Engineer: The target is a YtkA-like domain-containing protein from Epsilonproteobacteria: MKKIASMLLFLFLIGSTLQGAGFEKHGQVGDLHIDITSKKSLVKGLNDLTIQITKDGKYLNDAKVIFKVFMPQMPGMPYMEDKKKAKFIKDGKYIVKVNFSMRGTWQIRVYITTKDGEKYLYKSSVNI

The starting nanobody is: EVQLVESGGGLVQAGGSLRLSCVASGITLGNYELAWYRQPPGNERDWVATIMDDLKIYADSVKGRFTVSRDNAKNTLYLQMNSLEPEDTATYYCWDERRGIWGQGTLVTVSS

Predicted starting complex, target first:
Amino acid sequence: MKKIASMLLFLFLIGSTLQGAGFEKHGQVGDLHIDITSKKSLVKGLNDLTIQITKDGKYLNDAKVIFKVFMPQMPGMPYMEDKKKAKFIKDGKYIVKVNFSMRGTWQIRVYITTKDGEKYLYKSSVNI
Amino acid sequence: EVQLVESGGGLVQAGGSLRLSCVASGITLGNYELAWYRQPPGNERDWVATIMDDLKIYADSVKGRFTVSRDNAKNTLYLQMNSLEPEDTATYYCWDERRGIWGQGTLVTVSS
Repeated sequence: MKKIASMLLFLFLIGSTLQGAGFEKHGQVGDLHIDITSKKSLVKGLNDLTIQITKDGKYLNDAKVIFKVFMPQMPGMPYMEDKKKAKFIKDGKYIVKVNFSMRGTWQIRVYITTKDGEKYLYKSSVNI
Repeated sequence: EVQLVESGGGLVQAGGSLRLSCVASGITLGNYELAWYRQPPGNERDWVATIMDDLKIYADSVKGRFTVSRDNAKNTLYLQMNSLEPEDTATYYCWDERRGIWGQGTLVTVSS
């Protein structure tokens, strides 16, 4: 409660700033809750992202997390991808540095393998 | 030109099995992310399974019954479907995420 309440309050205060407002995306896949955040709005180029994962209200600390962003190949627009293994730090949080090499709509794929071998694929998108 | 061609669909009784193939031409599949989708009659395409490198991930509705695999020597993606149910009736498509292309589809009909 306190950690979640403090996080929400902190994000609310950050969300009222002008440029450089934080990014957040909340999702669920199966019995996982996934929060993807950044201290700054996402920009073309390198971005630091934090992925926080909980399962049944508990932090998921021992997962393998692969974070991929891509744009499909289209006429006049080449395929672009950045795929990284996110590094666990603590409290279900995994960090990754991701390159959005151009503006536009990027697809997000988060591949999660738990210690017991369960596998999840979270799908989303973001405009840069 | 890159082409994906599915085969192996057909009519099968509930509880039966089918193996779908997706053969690529004009490219080598390699370790590219590939997926199976299905479109039930009158509905939108639904994701079924994804393979990326050695990672295999399934929709909840098919976990434990379907297996995705890849044979790079044959440039082929497979979907082994076991314990088929009438709700598995659909046109099945393979999807190359990198190139944004679909195969033509293969129809699977599961009768009760």

Where does it sit?

Analyst: On target strands bearing the basic K68, K83, R109 and K123 beside F70, Y111 and L121, and on a loop carrying P72, Q73 and Y79. Numbering is sequential along each chain, without an antibody scheme. All structures and binding effects here are computed, not observed. Each variant is compared with the template, the best design so far.

Engineer: What does G to N at position 100 do? This CDR3 glycine has no steady target contact.

Analyst: It gives a predicted gain and becomes the template. N100 rests against target P72, while binder W95 picks up target F70 and binder E97 picks up Y79. The added side chain may help seat CDR3.

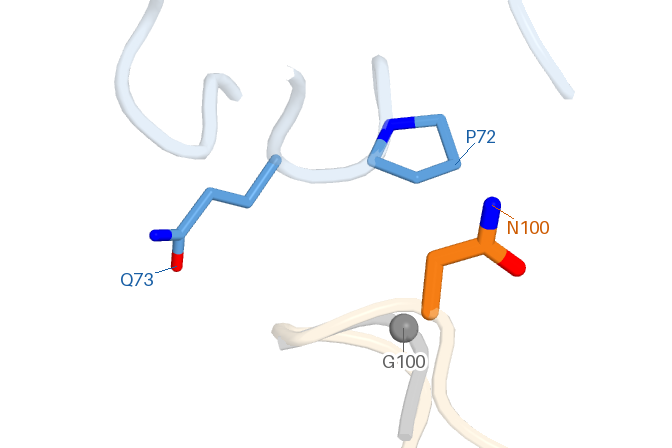
G to N at position 100 near target P72 and Q73, with the old side chain gray, the new orange and target residues blue. Here and below, any dashes link polar atoms that lie close in one sampled model; only those that persist from model to model count as bonds in the text.

Engineer: And Y to P at position 58, a CDR2 residue with no lasting contact?

Analyst: The variant ranks higher and is carried forward. P58 also stays clear, but binder N100 gains a hydrogen bond to the target's Q73 backbone. Proline may stiffen CDR2, an indirect effect.

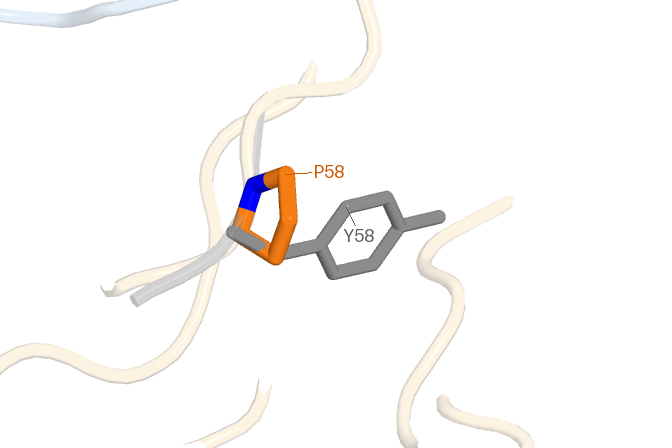
Y to P at position 58, with no target residue close enough to draw.

Engineer: Binder E97 forms a salt bridge with target K68. What about E to L at position 97?

Analyst: Predicted binding is far weaker, with no reliable placement on the target. Leucine probably leaves this basic patch without a needed counter-charge.

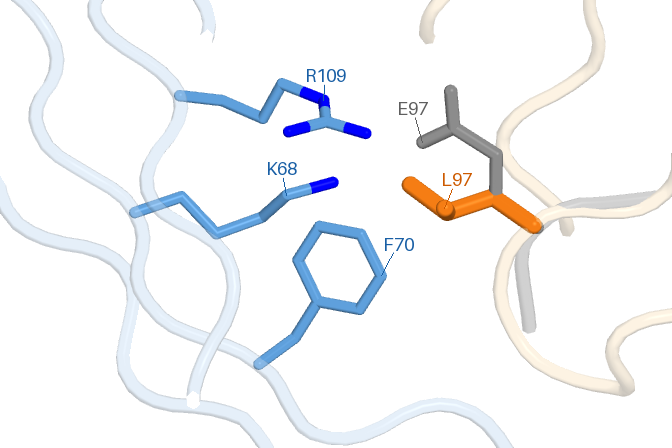
E to L at position 97, with target K68, F70 and R109.

Engineer: Take E to R at position 33 with N to Y at position 100. E33 pairs with target K68 and hydrogen-bonds to Y111; N100 contacts P72 and Q73.

Analyst: A large predicted loss, and the pose becomes uncertain. Arginine facing K68 suggests charge repulsion, though the two substitutions can't be separated.

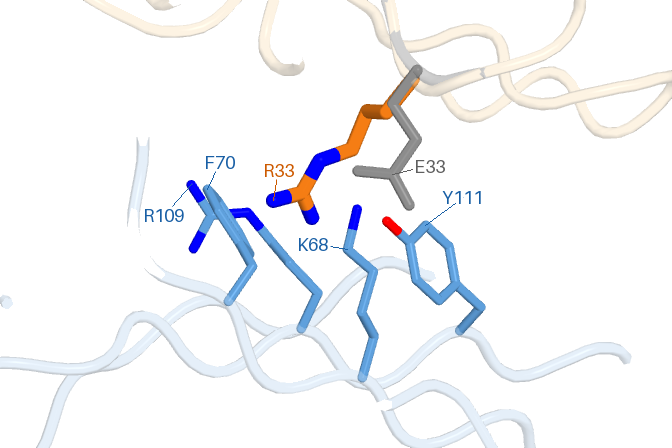
E to R at position 33, with target K68, F70, R109 and Y111.

Engineer: What about T to W at position 50 with D to N at position 53? T50 lies against target L121, and D53 pairs with K83.

Analyst: By the model, this is much less likely to bind, and it has no convincing pose. Tryptophan may crowd the interface, asparagine gives up a salt bridge, and either could be responsible.

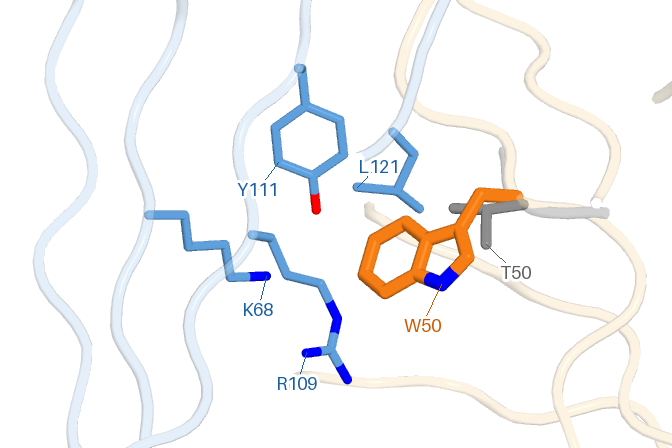
T to W at position 50, with target K68, R109, Y111 and L121.

Engineer: Suppose we combine E to F at position 97 and R to Y at position 98. E97 pairs with target K68, and R98 leans on Y79.

Analyst: The variant ranks far lower, without a dependable pose. As with leucine, losing the acid at 97 is a plausible cause.

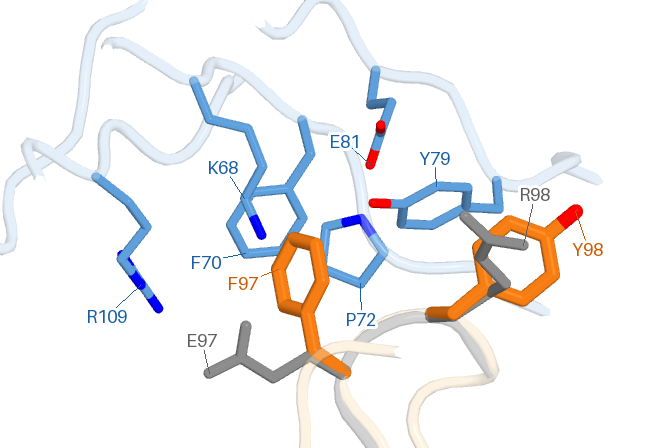
E to F at position 97 and R to Y at position 98, with target K68, F70, Y79 and R109.

Engineer: And R to Y at position 98 alone, against that same Y79?

Analyst: It ranks about level, so the template stays. Y98 keeps the Y79 contact. Binder Y32 gains Y79 and I57 gains Y111, while N100 loses its bond to Q73. This tolerance points to position 97 as the previous variant's problem.

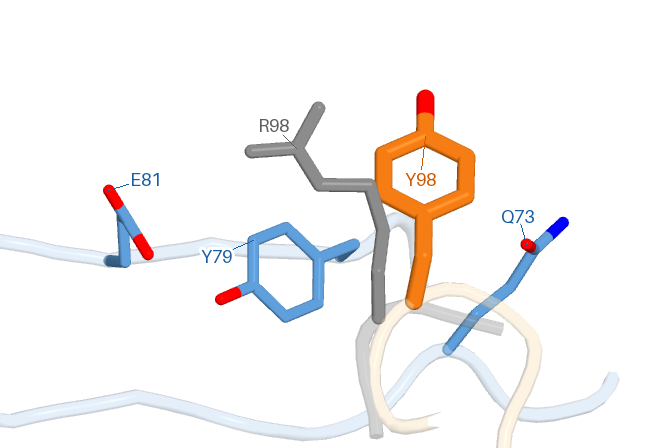
R to Y at position 98, with target Q73, Y79 and E81.

Engineer: How does L to M at position 34 fare? This CDR1 leucine holds no steady target contact.

Analyst: The predicted effect is positive, making this the template. M34 makes no contact either, but binder E33 and I57 both gain packing against target Y111. Methionine may subtly adjust how the nanobody's core supports its loops.

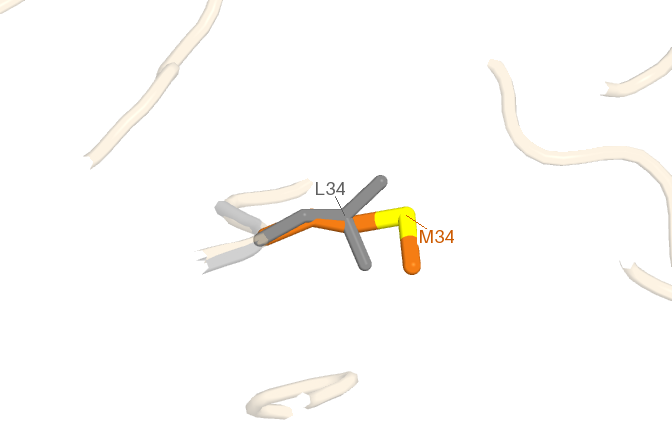
L to M at position 34, with no target residue within drawing range.

Engineer: Binder I57 in CDR2 lies across target Y111, K119, Y120 and L121. What happens with I to N at position 57?

Analyst: Predicted binding weakens sharply, and no pose is trustworthy. Short, polar asparagine probably can't cover this largely nonpolar surface.

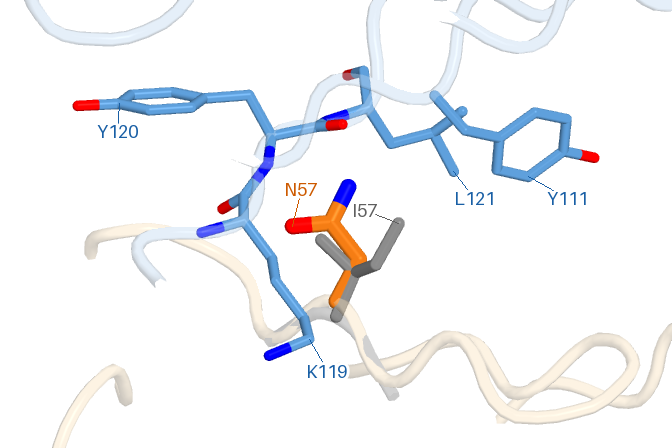
I to N at position 57, with target Y111, K119, Y120 and L121.

Engineer: Consider E to W at position 33 with R to F at position 98. E33 engages target K68 and Y111, and R98 touches Y79.

Analyst: The predicted effect is strongly negative, leaving the placement unresolved. Since 98 tolerates tyrosine, replacing the acid at 33 is the likelier cause.

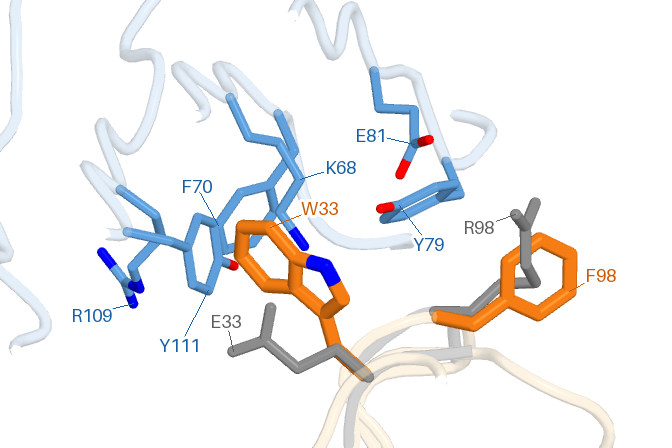
E to W at position 33 and R to F at position 98, with target K68, Y79 and Y111.

Engineer: What of R to N at position 98 with N to F at position 100? The old residues touch target Y79 and P72, respectively.

Analyst: Predicted binding is essentially unchanged, and neither is kept. N98 hydrogen-bonds to Y79 and, backbone to backbone, to Q73; F100 meets P72 and Q107. Binder E97 switches from K68 to R109, W95 leaves F70, and D60 loses its bond to the target's G30 backbone. Gains and losses may cancel.

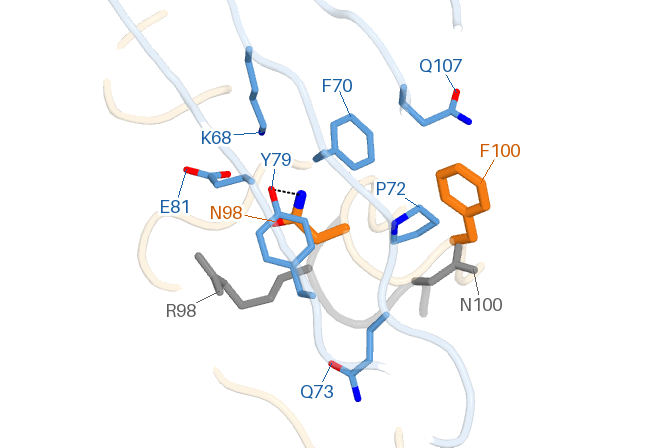
R to N at position 98 and N to F at position 100, with target P72, Q73, Y79 and Q107.

Engineer: And K to D at position 56 with N to R at position 100? K56 only grazes target K119, while N100 sits on P72.

Analyst: No appreciable predicted change, so the template stands. D56 still just brushes K119, and R100 keeps P72. Again binder E97 moves to R109, and the W95 and D60 contacts go. Position 100 seems to accept varied side chains.

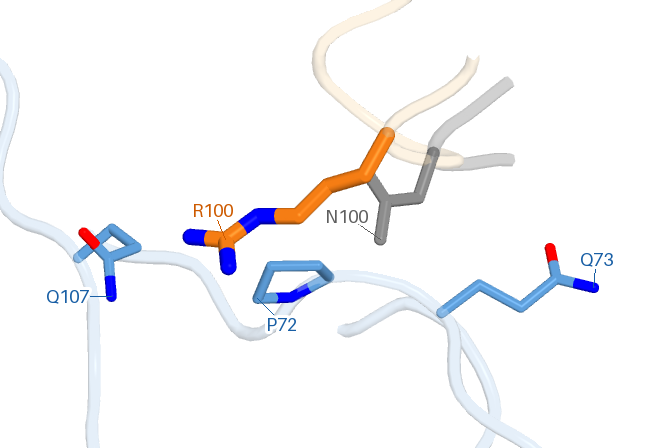
N to R at position 100, with target P72, Q73 and Q107.

Engineer: How about I to K at position 57 with R to Y at position 99? I57 covers target Y111 and K119 through L121; R99 scarcely reaches Q73.

Analyst: The variant ranks about the same and isn't adopted. K57 retains K119 and Y120 and hydrogen-bonds to the K119 backbone, while Y99 rests on Q73. Binder Y32 gains Y79 and E81, and E33 pairs with K123, but the E33–Y111 packing and the Y37–K123 and W47–L121 contacts disappear. Lysine's long carbon chain may partly replace isoleucine, though Y99 could be compensating.

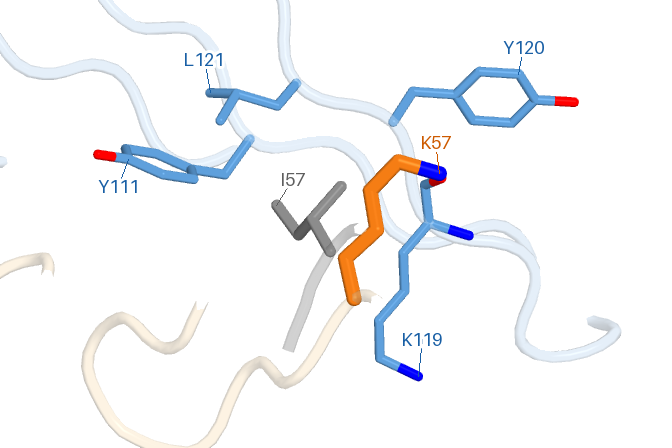
I to K at position 57, with target Y111, K119, Y120 and L121.

Engineer: Then D to P at position 53 with I to R at position 57? D53 pairs with target K83, and I57 covers the patch around Y111.

Analyst: That is a large predicted loss, with no credible pose. Proline removes a salt bridge and may distort CDR2, while arginine adds positive charge near target K119. Their shares are unclear.

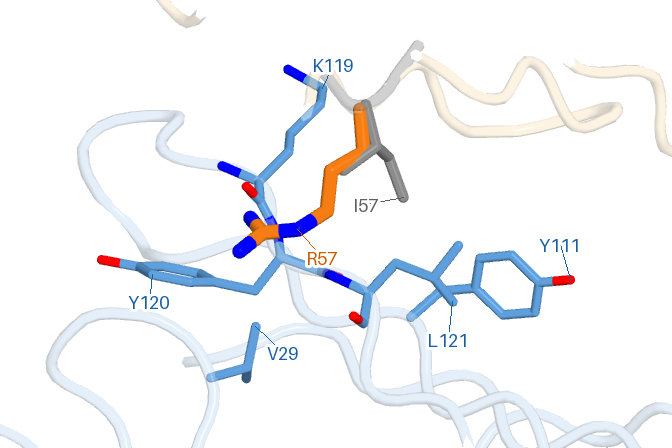
I to R at position 57, with target Y111, K119, Y120 and L121.

Engineer: Binder M52 packs against target I66, K83 and Y111. What does M to V at position 52 do?

Analyst: It ranks lower. V52 loses I66 and only skims K83 and Y111, so valine is probably too short. An unfavorable approach of binder E97 to target E81 also disappears, apparently without making up the difference.

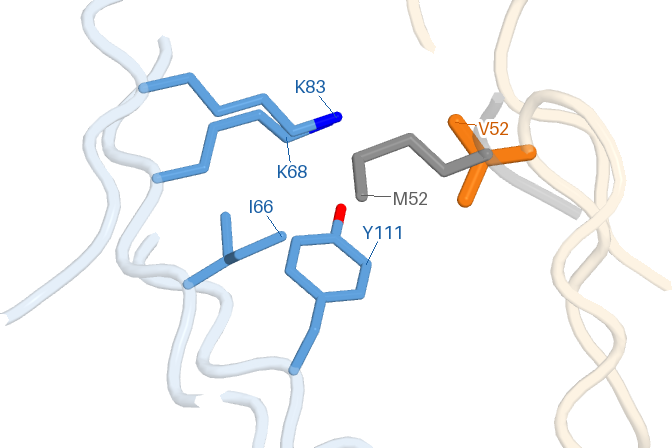
M to V at position 52, with target I66, K68, K83 and Y111.

Engineer: And E to F at position 33 alone, where glutamate engages target K68 and Y111?

Analyst: The model makes it far less likely to bind and finds no settled pose. This isolates position 33: an aromatic ring apparently can't replace the salt bridge and hydrogen bond.

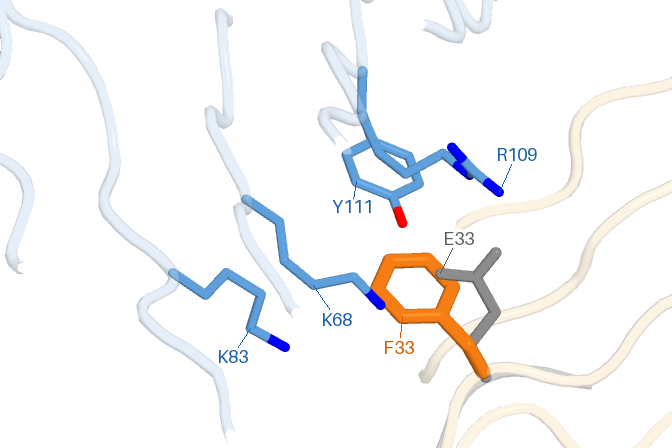
E to F at position 33, with target K68, K83, R109 and Y111.

Engineer: What about N to D at position 31 with Y to G at position 32? Neither CDR1 residue steadily touches the target.

Analyst: Predicted binding is stronger, and both are kept. Neither new residue makes a steady contact, so contacts don't explain the gain, and neither substitution can be credited alone.

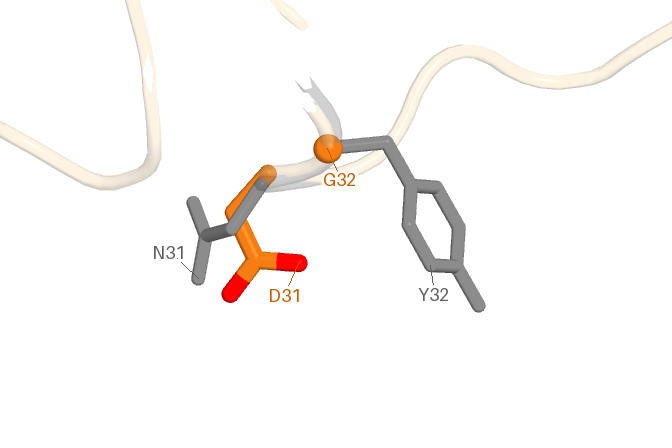
N to D at position 31 and Y to G at position 32, with no target residue near enough to show.

Engineer: Which design ranks highest overall?

Analyst: That one, far above the start and with a confidently predicted interface. It carries D31, G32, M34, P58 and N100: EVQLVESGGGLVQAGGSLRLSCVASGITLGDGEMAWYRQPPGNERDWVATIMDDLKIPADSVKGRFTVSRDNAKNTLYLQMNSLEPEDTATYYCWDERRNIWGQGTLVTVSS

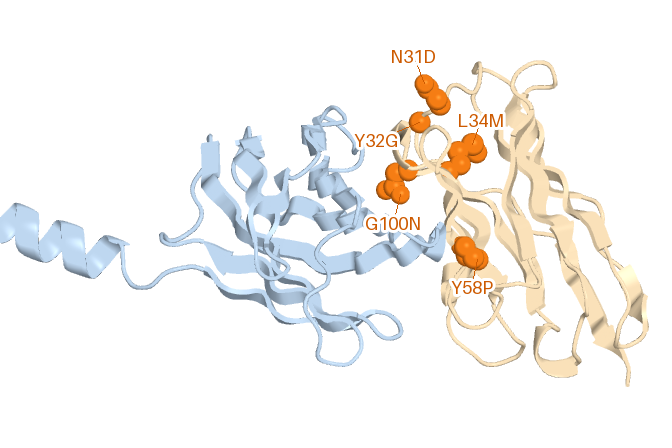
The final complex, target pale blue and binder pale orange, with side chains that differ from the start as orange spheres.

Engineer: So what does this target want from a binder?

Analyst: The predictions favor acids facing its basic strands: binder E33 at target K68 and Y111, and E97 at K68 or R109. D53 at K83 looks worth keeping, though it is never changed alone. They also favor nonpolar reach, with M52 against Y111 and K83, and I57 across Y111 to L121. Binder W47 and T50 cover L121 too, but their individual importance is untested.

At the target's loop, a side chain at 100 that reaches P72 is favored over glycine, while 98 accepts several kinds. The other predicted gains come from positions without steady target contact. The predictions argue against removing the acid at 33 or 97, shortening 52 to valine, or placing a small polar residue at 57.